# Shaping a minibinder against an AHH domain-containing protein

Let's begin with a phenylalanine. It sits on a helix of our target, an AHH domain-containing protein, among leucines and a tyrosine. Around this oily patch lie polar side chains, a short loop and the start of the target's chain.

Here is the target: MTLPTSAEVLLANAERKDYNHRRSLSTNVTKATSQARPADVCAHHIVALRDIEAENSRLLLFVWGIGINDADNGVFLPRYGKGLPGYPDAAHHSPHHAATYHLTVFYQLSRATEVESGRVRLRSIKSQLLSGVLTL

And here is our starting binder, a helical protein of 63 residues: VSDEELERIFERSERIAEEKSGSPLALILYATASFARKHLSEMDEEIREGFREILESLIEKLE

A model of the two together, with the target as the first chain:
């Protein structure tokens, strides 16, 4: 399958190894919310940067024109044993994601028909993570 | 929806995606069928029905 040129650019950007993607994501989230990064959090990619199980979710983003470090693909989650102010039930960041997490993300994104509905679904997944309905 | 019904839809999806190669929708159809097939054993009935509906909708748009 041949990717559109714009999707190829976004894929190549995500594959850069000499680039601090997590810092870029964090910056984009703070800019979008106009709020500083909370203490004791990790910037979490809703669609994972590297995991093979997120490969098809990444394709959806890139076909829609959403970059991997887009603010809508990011959320601050507390490190294990820490709290997130305003979100007492937020999912804790984990280095390992269950296969069911990646299934849930792809399924919810796959129901979108275009970029704007894709962004709405990313925001819904973000809310699910912040409420603890979805965990890693 | 049965595993046999889903497998028929997966096969049809991949065939149509190859025939319509070059379309963004064909890429999405292929990626969705490929994902659903890989994760079939992890799906409950609601998710199975959801993917059937998604795949048939994408096929209809491409045909």
């Amino acid at each position: 399958m041949t990717l559109p040129t714009s999707a190829e650019v976004l894929l190549a950007n995500a594959e850069r190894k000499d680039y601090n993607h997590r810092r870029s994501l964090s910056t984009n989230v703070t800019k979008a919310t106009s709020q500083a990064r909370p203490a004791d959090v990790c910037a979490h990619h809703i669609v994972a940067l590297r995991d093979i199980e997120a490969e098809n979710s990444r394709l959806l983003l890139f076909v829609w024109g959403i970059g991997i470090n887009d603010a809508d693909n990011g959320v601050f989650l507390p490190r294990y044993g820490k709290g997130l102010p305003g979100y007492p039930d937020a999912a804790h960041h984990s280095p390992h994601h269950a296969a069911t997490y990646h299934l849930t993300v792809f399924y919810q994104l796959s129901r979108a028909t275009e970029v704007e509905s894709g962004r709405v679904r990313l925001r819904s997944i973000k809310s699910q993570l912040l409420s603890g309905v979805l965990t890693l | 929806v049965s595993d046999e019904e889903l497998e028929r839809i997966f096969e049809r999806s991949e065939r149509i995606a190859e025939e319509k190669s070059g379309s963004p929708l064909a890429l999405i159809l292929y990626a969705t069928a490929s994902f659903a097939r890989k994760h079939l054993s992890e799906m409950d009935e609601e998710i199975r029905e959801g993917f059937r509906e998604i795949l048939e909708s994408l096929i209809e748009k491409l045909e």

Every structure and outcome we'll discuss is a computed estimate, with no measurement behind it.

That phenylalanine is the target's F106, and the binder meets it with T32 and F35 from its second helix and F51 from its third. Each round alters the current lead, the best design so far, and is judged against it. Changes always refer to binder residues.

## Round 1: I28->Q/F35->L

We start with two changes on the second helix. I28 rests against the target's L60 and V63, and F35 against its N56, L103 and F106. The pair is predicted to be harmful. The binder has no reliable placement afterward, so we have no new contacts to read and cannot divide the blame.

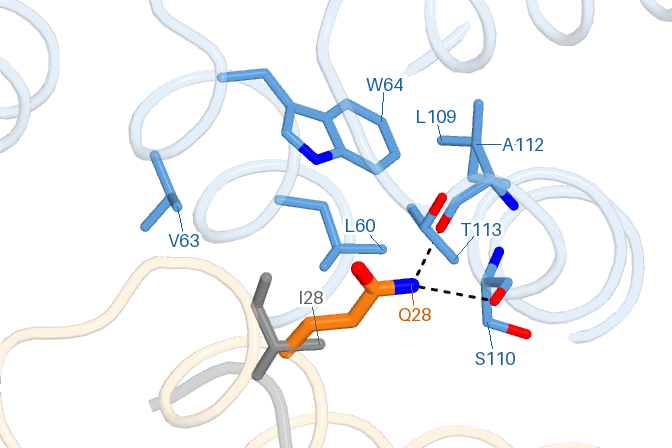
I28->Q near the target's L60, V63 and W64, with the old side chain in gray, the new one in orange and target residues in blue. Throughout, dashed lines are the polar contacts of just the one model drawn; the text goes by what most predictions agree on, which may be fewer bonds.

## Round 2: F35->M

Now F35 alone changes, trading its ring beside the target's L103 and F106 for a flexible, hydrophobic chain. The prediction calls this harmful, and the binder's position is uncertain. Perhaps this starting interface has too little support elsewhere to absorb a change of shape here.

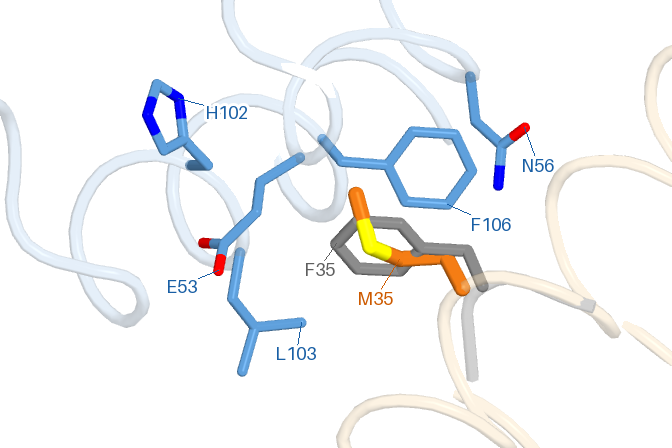
F35->M beside the target's N56, L103 and F106.

## Round 3: G50->F

G50, on the third helix, only grazes the target's Y107 and R111. Putting phenylalanine there is predicted to be very harmful. No convincing complex emerges. Glycine can mark a place where helices approach closely, and a ring may simply not fit.

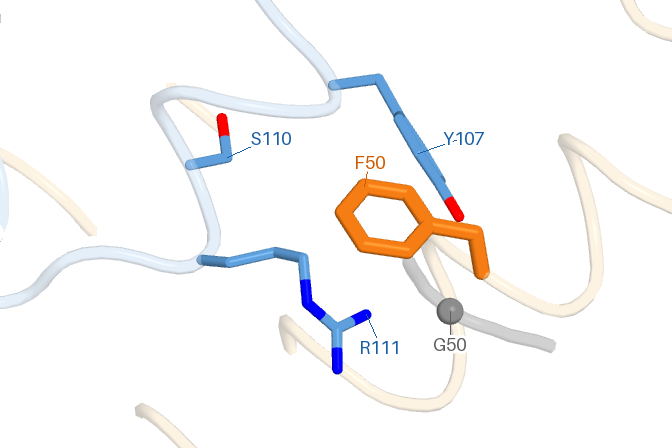
G50->F facing the target's Y107, S110 and R111.

## Round 4: F35->Y/F51->Y

Here two rings each gain a hydroxyl: F35, by the target's N56, L103 and F106, and F51, by its F106 and Y107. The computed effect is harmful, with no dependable docking. Burying a hydroxyl without a partner is costly, which could apply at either position.

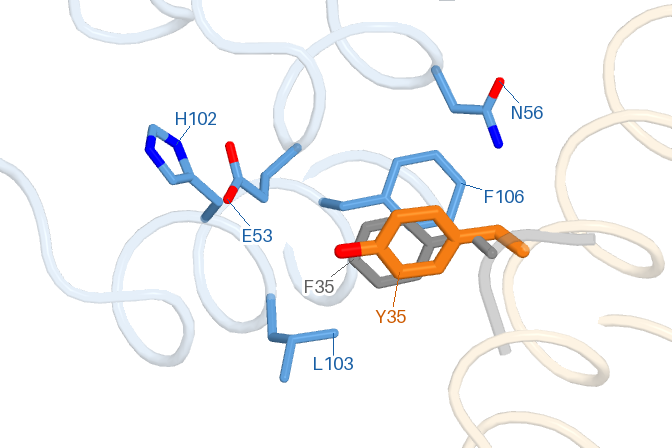
F35->Y, one of the two changes, near the target's N56, L103 and F106.

## Round 5: I47->A

I47 leans on the target's Y107 from the third helix. Trim it to alanine, and the predicted result is severely harmful. The model cannot settle on a bound arrangement. One reading is that this position needs enough length to reach the target.

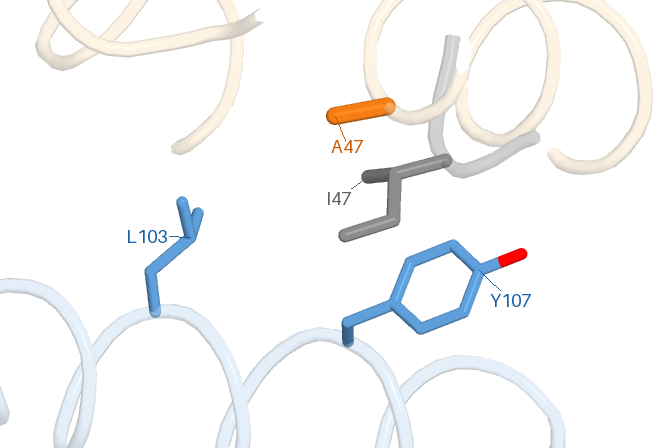
I47->A next to the target's L103 and Y107.

## Round 6: S13->A

S13 lies on the first helix and makes no lasting contact with the target. Alanine here is predicted to be harmless but no better. It stays out of the interface too, which probably explains the tie, and we keep the serine.

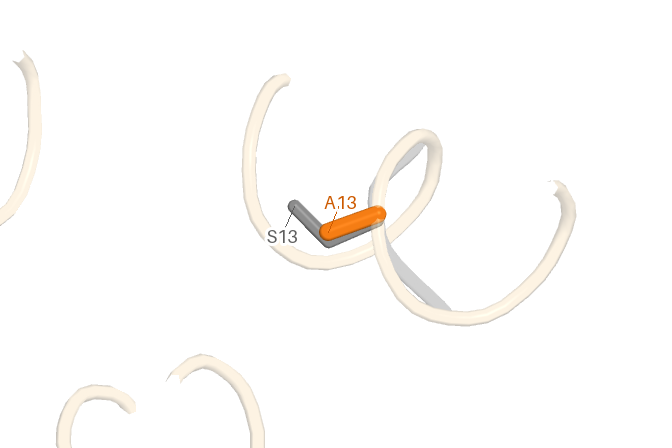
S13->A, with no target residue close enough to draw.

## Round 7: A17->Y/F35->Q

A17, on the first helix, just brushes the target's M1, while F35 lies against its N56, L103 and F106. We enlarge the first and make the second polar. Together they are predicted to be harmful, and no trustworthy placement remains. Added bulk or lost hydrophobic surface could be responsible.

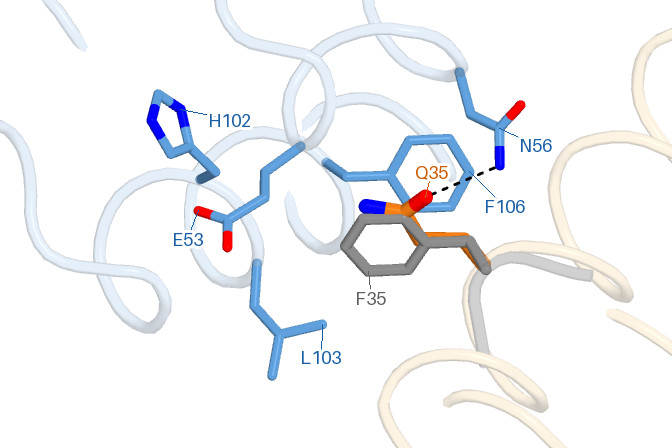
F35->Q, one of the two changes, by the target's N56, L103 and F106.

## Round 8: P24->W

At the start of the second helix, P24 makes only glancing contact with the target's V63. Tryptophan comes out as harmful in the prediction. Yet its ring lies against the target's L3, P4 and V63. The contacts don't explain the loss, so notice that touching more need not mean scoring a better fit.

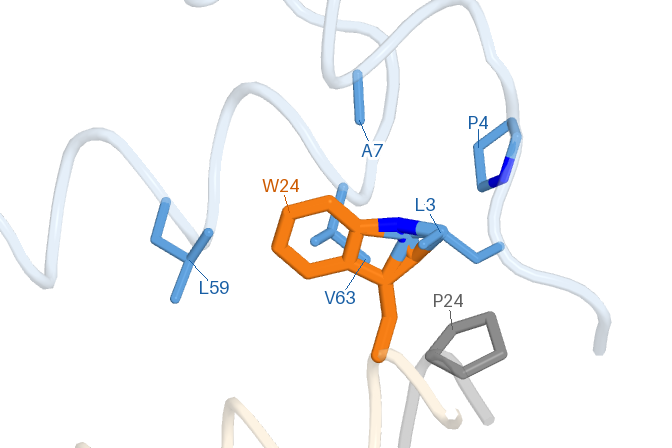
P24->W near the target's L3, P4 and V63.

## Round 9: F35->M/E42->R

We revisit F35, with its contacts to the target's N56, L103 and F106, and also reverse the charge of E42, which skims target L103. This combination is predicted to be harmful. M35 keeps only F106, R42 hardly reaches the target's A99, and the binder's H39 settles against L103. Methionine was unfavorable alone, and arginine appears not to make up for it.

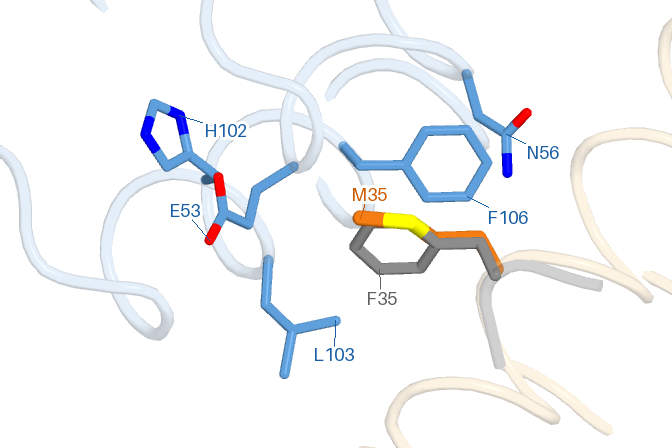
F35->M, one of the two changes, with the target's N56, L103 and F106.

## Round 10: I28->R/I47->Q

Two isoleucines give way to longer, polar residues: I28, which touches the target's L60 and V63, and I47, which touches its Y107. The pair is predicted to be very helpful and becomes the current lead.

R28 hydrogen bonds to the backbone of target A112 and lies along T113, while Q47 rests on target L103. Elsewhere, the binder's S21 bonds to the backbone of target T2, and its S34 to target N56, though I54 loses touch with Y107. Arginine's reach plausibly suits the exposed backbone of that loop, but we cannot credit either change separately.

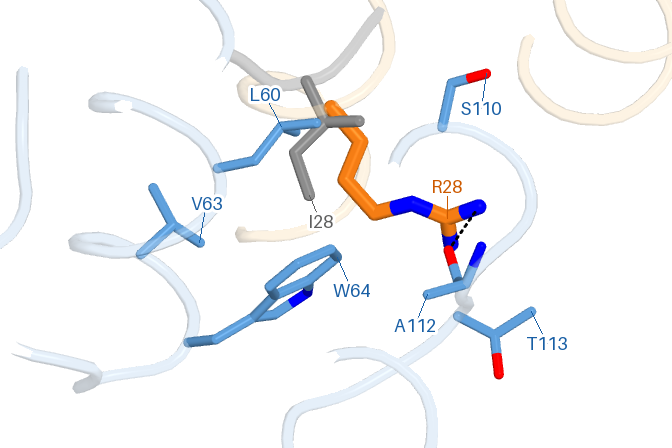
I28->R, one of the two changes, near the target's L60, V63, A112 and T113.

## Round 11: L27->F

L27, on the second helix, nestles among the target's M1, L3, P4 and V63. A phenylalanine there is predicted to be harmful. It exchanges P4 for target L59, and the binder's S21 loses its bond to T2. Binder R28 shifts too, leaving T113 for the target's L60 and the backbone of S110. The larger ring may be nudging its neighbors out of place.

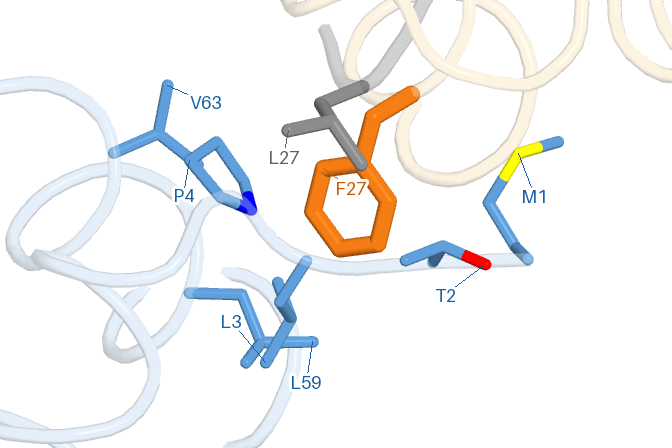
L27->F among the target's M1, L3, P4, L59 and V63.

## Round 12: S34->D

S34, further along the same helix, hydrogen bonds to the target's N56. Aspartate proves helpful in the prediction, and we carry it forward. The bond to N56 persists, while the binder's A31 switches from a backbone bond with N56 to packing against it. A carboxylate may be a better acceptor for the asparagine's amide than a hydroxyl is.

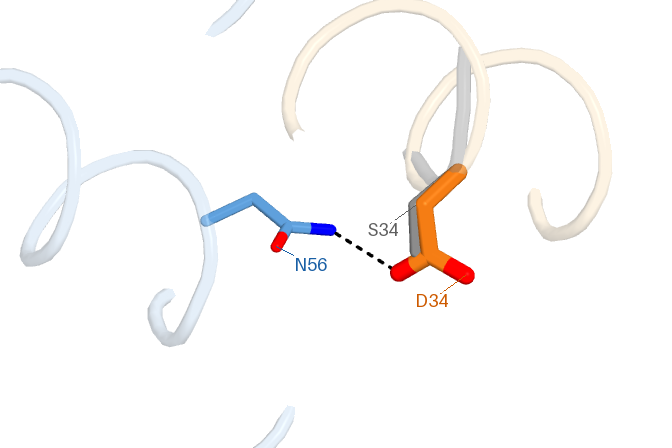
S34->D beside the target's N56.

## Round 13: P24->E

Back to P24 and its faint contact with the target's V63, this time with glutamate. The change is predicted to be helpful and joins the current lead. E24 lies more fully against V63, although binder I54 slips off target R111. Glutamate may suit this edge because its methylenes can cover the valine while its charge stays exposed.

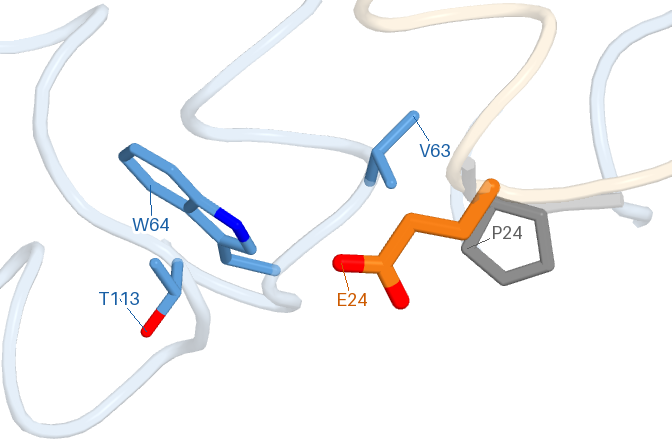
P24->E near the target's V63, W64 and T113.

## Round 14: F35->A

What about removing the ring of F35, still against the target's N56, L103 and F106? The predicted effect is harmless, with no gain, so F35 stays. A35 still touches N56 and F106, and the binder's H39 takes over at L103. Earlier replacements were made in the starting design. The polar contacts acquired since then may make this ring dispensable.

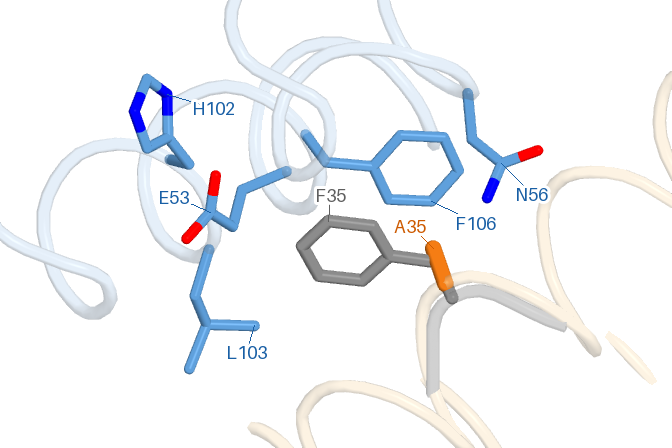
F35->A facing the target's N56, L103 and F106.

## Round 15: L27->V

L27 now touches the target's L3 and V63, and we shorten it to valine. The prediction rates this helpful, giving us a new current lead. V27 keeps both contacts. Nearby, binder S21 hydrogen bonds to the side chain and backbone of target T2, and binder G22 pairs with T2 backbone to backbone. A smaller residue probably lets the binder's loop draw closer, which also fits the result with phenylalanine.

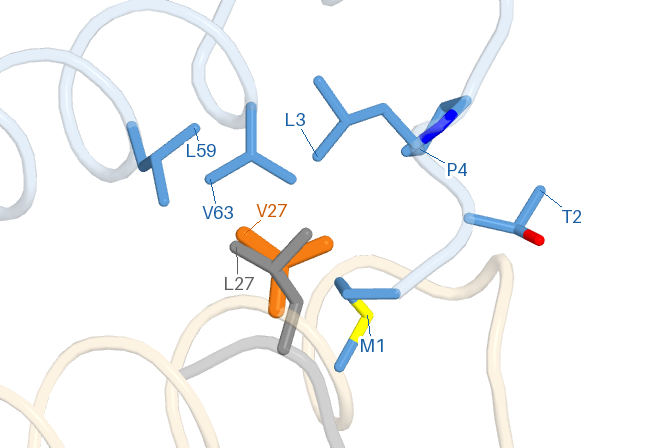
L27->V near the target's T2, L3 and V63.

## Round 16: S21->A/E42->M

S21 makes those loop bonds to the target's T2, while E42 sits at the fringe of its A99 and L103. Changing both is predicted to be harmless overall, and the current lead stands. A21 only grazes the target's M1 and T2, whereas M42 rests on its A99 and T100. A loss and a gain may cancel, or neither may matter much.

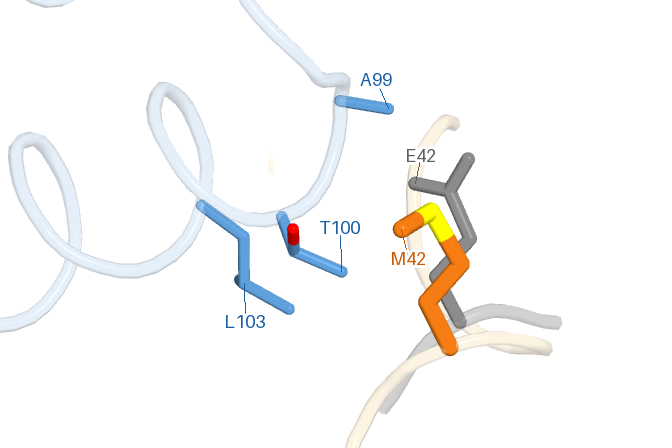
E42->M, one of the two changes, by the target's A99, T100 and L103.

## Round 17: I54->Y

On the third helix, I54 lies against the target's S110 and R111. Tyrosine here is predicted to be strongly harmful. It keeps those contacts and even bonds to the backbone of S110. But binder S21 loses its hydrogen bonds to target T2, and binder R28 its bond to the backbone of target T113. The ring may shift the whole binder, trading distant contacts for a local one.

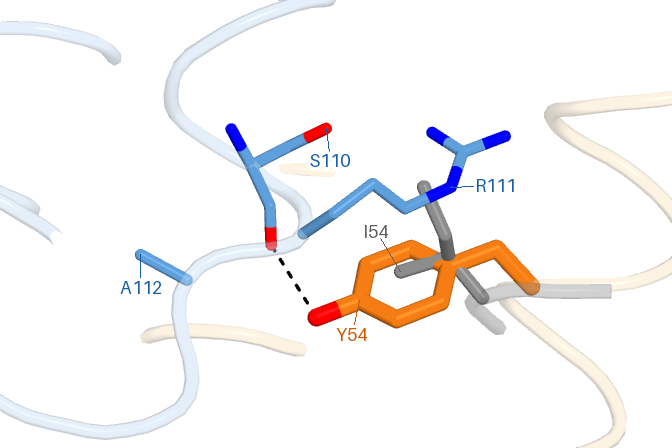
I54->Y against the target's S110, R111 and A112.

## Round 18: D44->N

D44 sits in the loop between the second and third helices, with no persistent target contact. Removing its charge is predicted to be harmless, leaving things about level. N44 also stays clear of the target, the likely reason, and we retain aspartate.

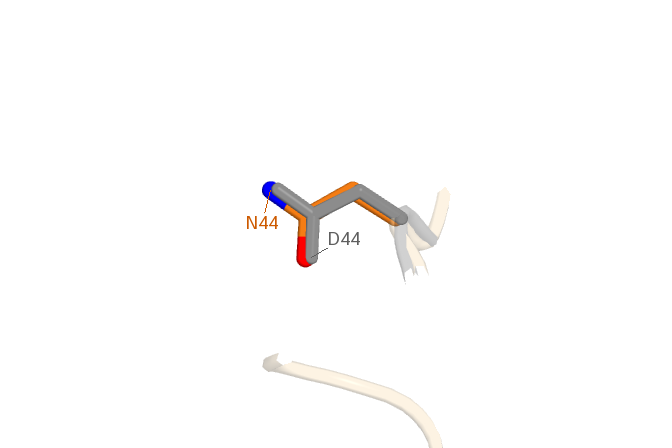
D44->N, with no target residue near enough to show.

## What this target wants from a binder

The best design comes from round 15 and carries P24->E/L27->V/I28->R/S34->D/I47->Q. It is predicted to be far better than the start, with a confidently modelled interface.

Its sequence is: VSDEELERIFERSERIAEEKSGSELAVRLYATADFARKHLSEMDEEQREGFREILESLIEKLE

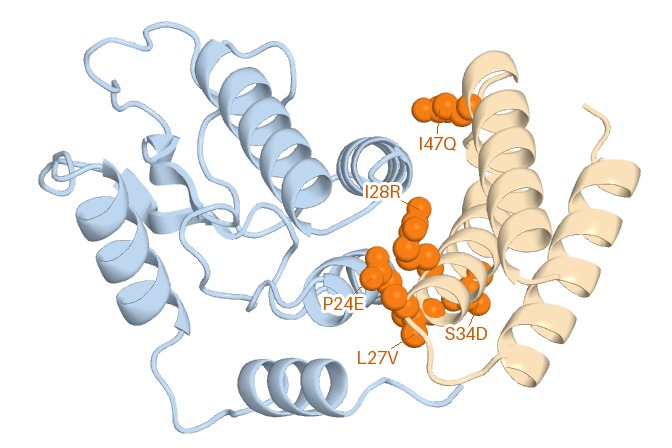
The whole final complex, with the target in pale blue, the binder in pale orange and the side chains that differ from the start as orange spheres.

The predictions favor a hydrophobic center with polar contacts around it. In the center, the binder's T32, F35, M43 and F51 cover the target's L103, F106 and Y107, although F35 can give way to alanine in the improved design. Position 47 appears to need reach, which glutamine supplies.

At the rim, the favored design has arginine at 28, bonding to the backbone of the target's A112 and T113, though it arrived only together with Q47. Glutamate at 24 covers target V63 and, in the final model, hydrogen bonds to W64. Aspartate at 34 bonds to target N56. It sits close to the like charge of target E55, which forms a salt bridge with binder K38. A compact valine at 27 seems to leave room for the binder's S21 and G22 to meet target T2.

What the predictions disfavor most consistently is extra bulk. Aromatic rings introduced at binder positions 24, 27, 50 and 54 all fare worse, especially at 50 and 54, as does cutting position 47 down to alanine. They favor side chains that fit the available space, with polar tips where the target offers a partner.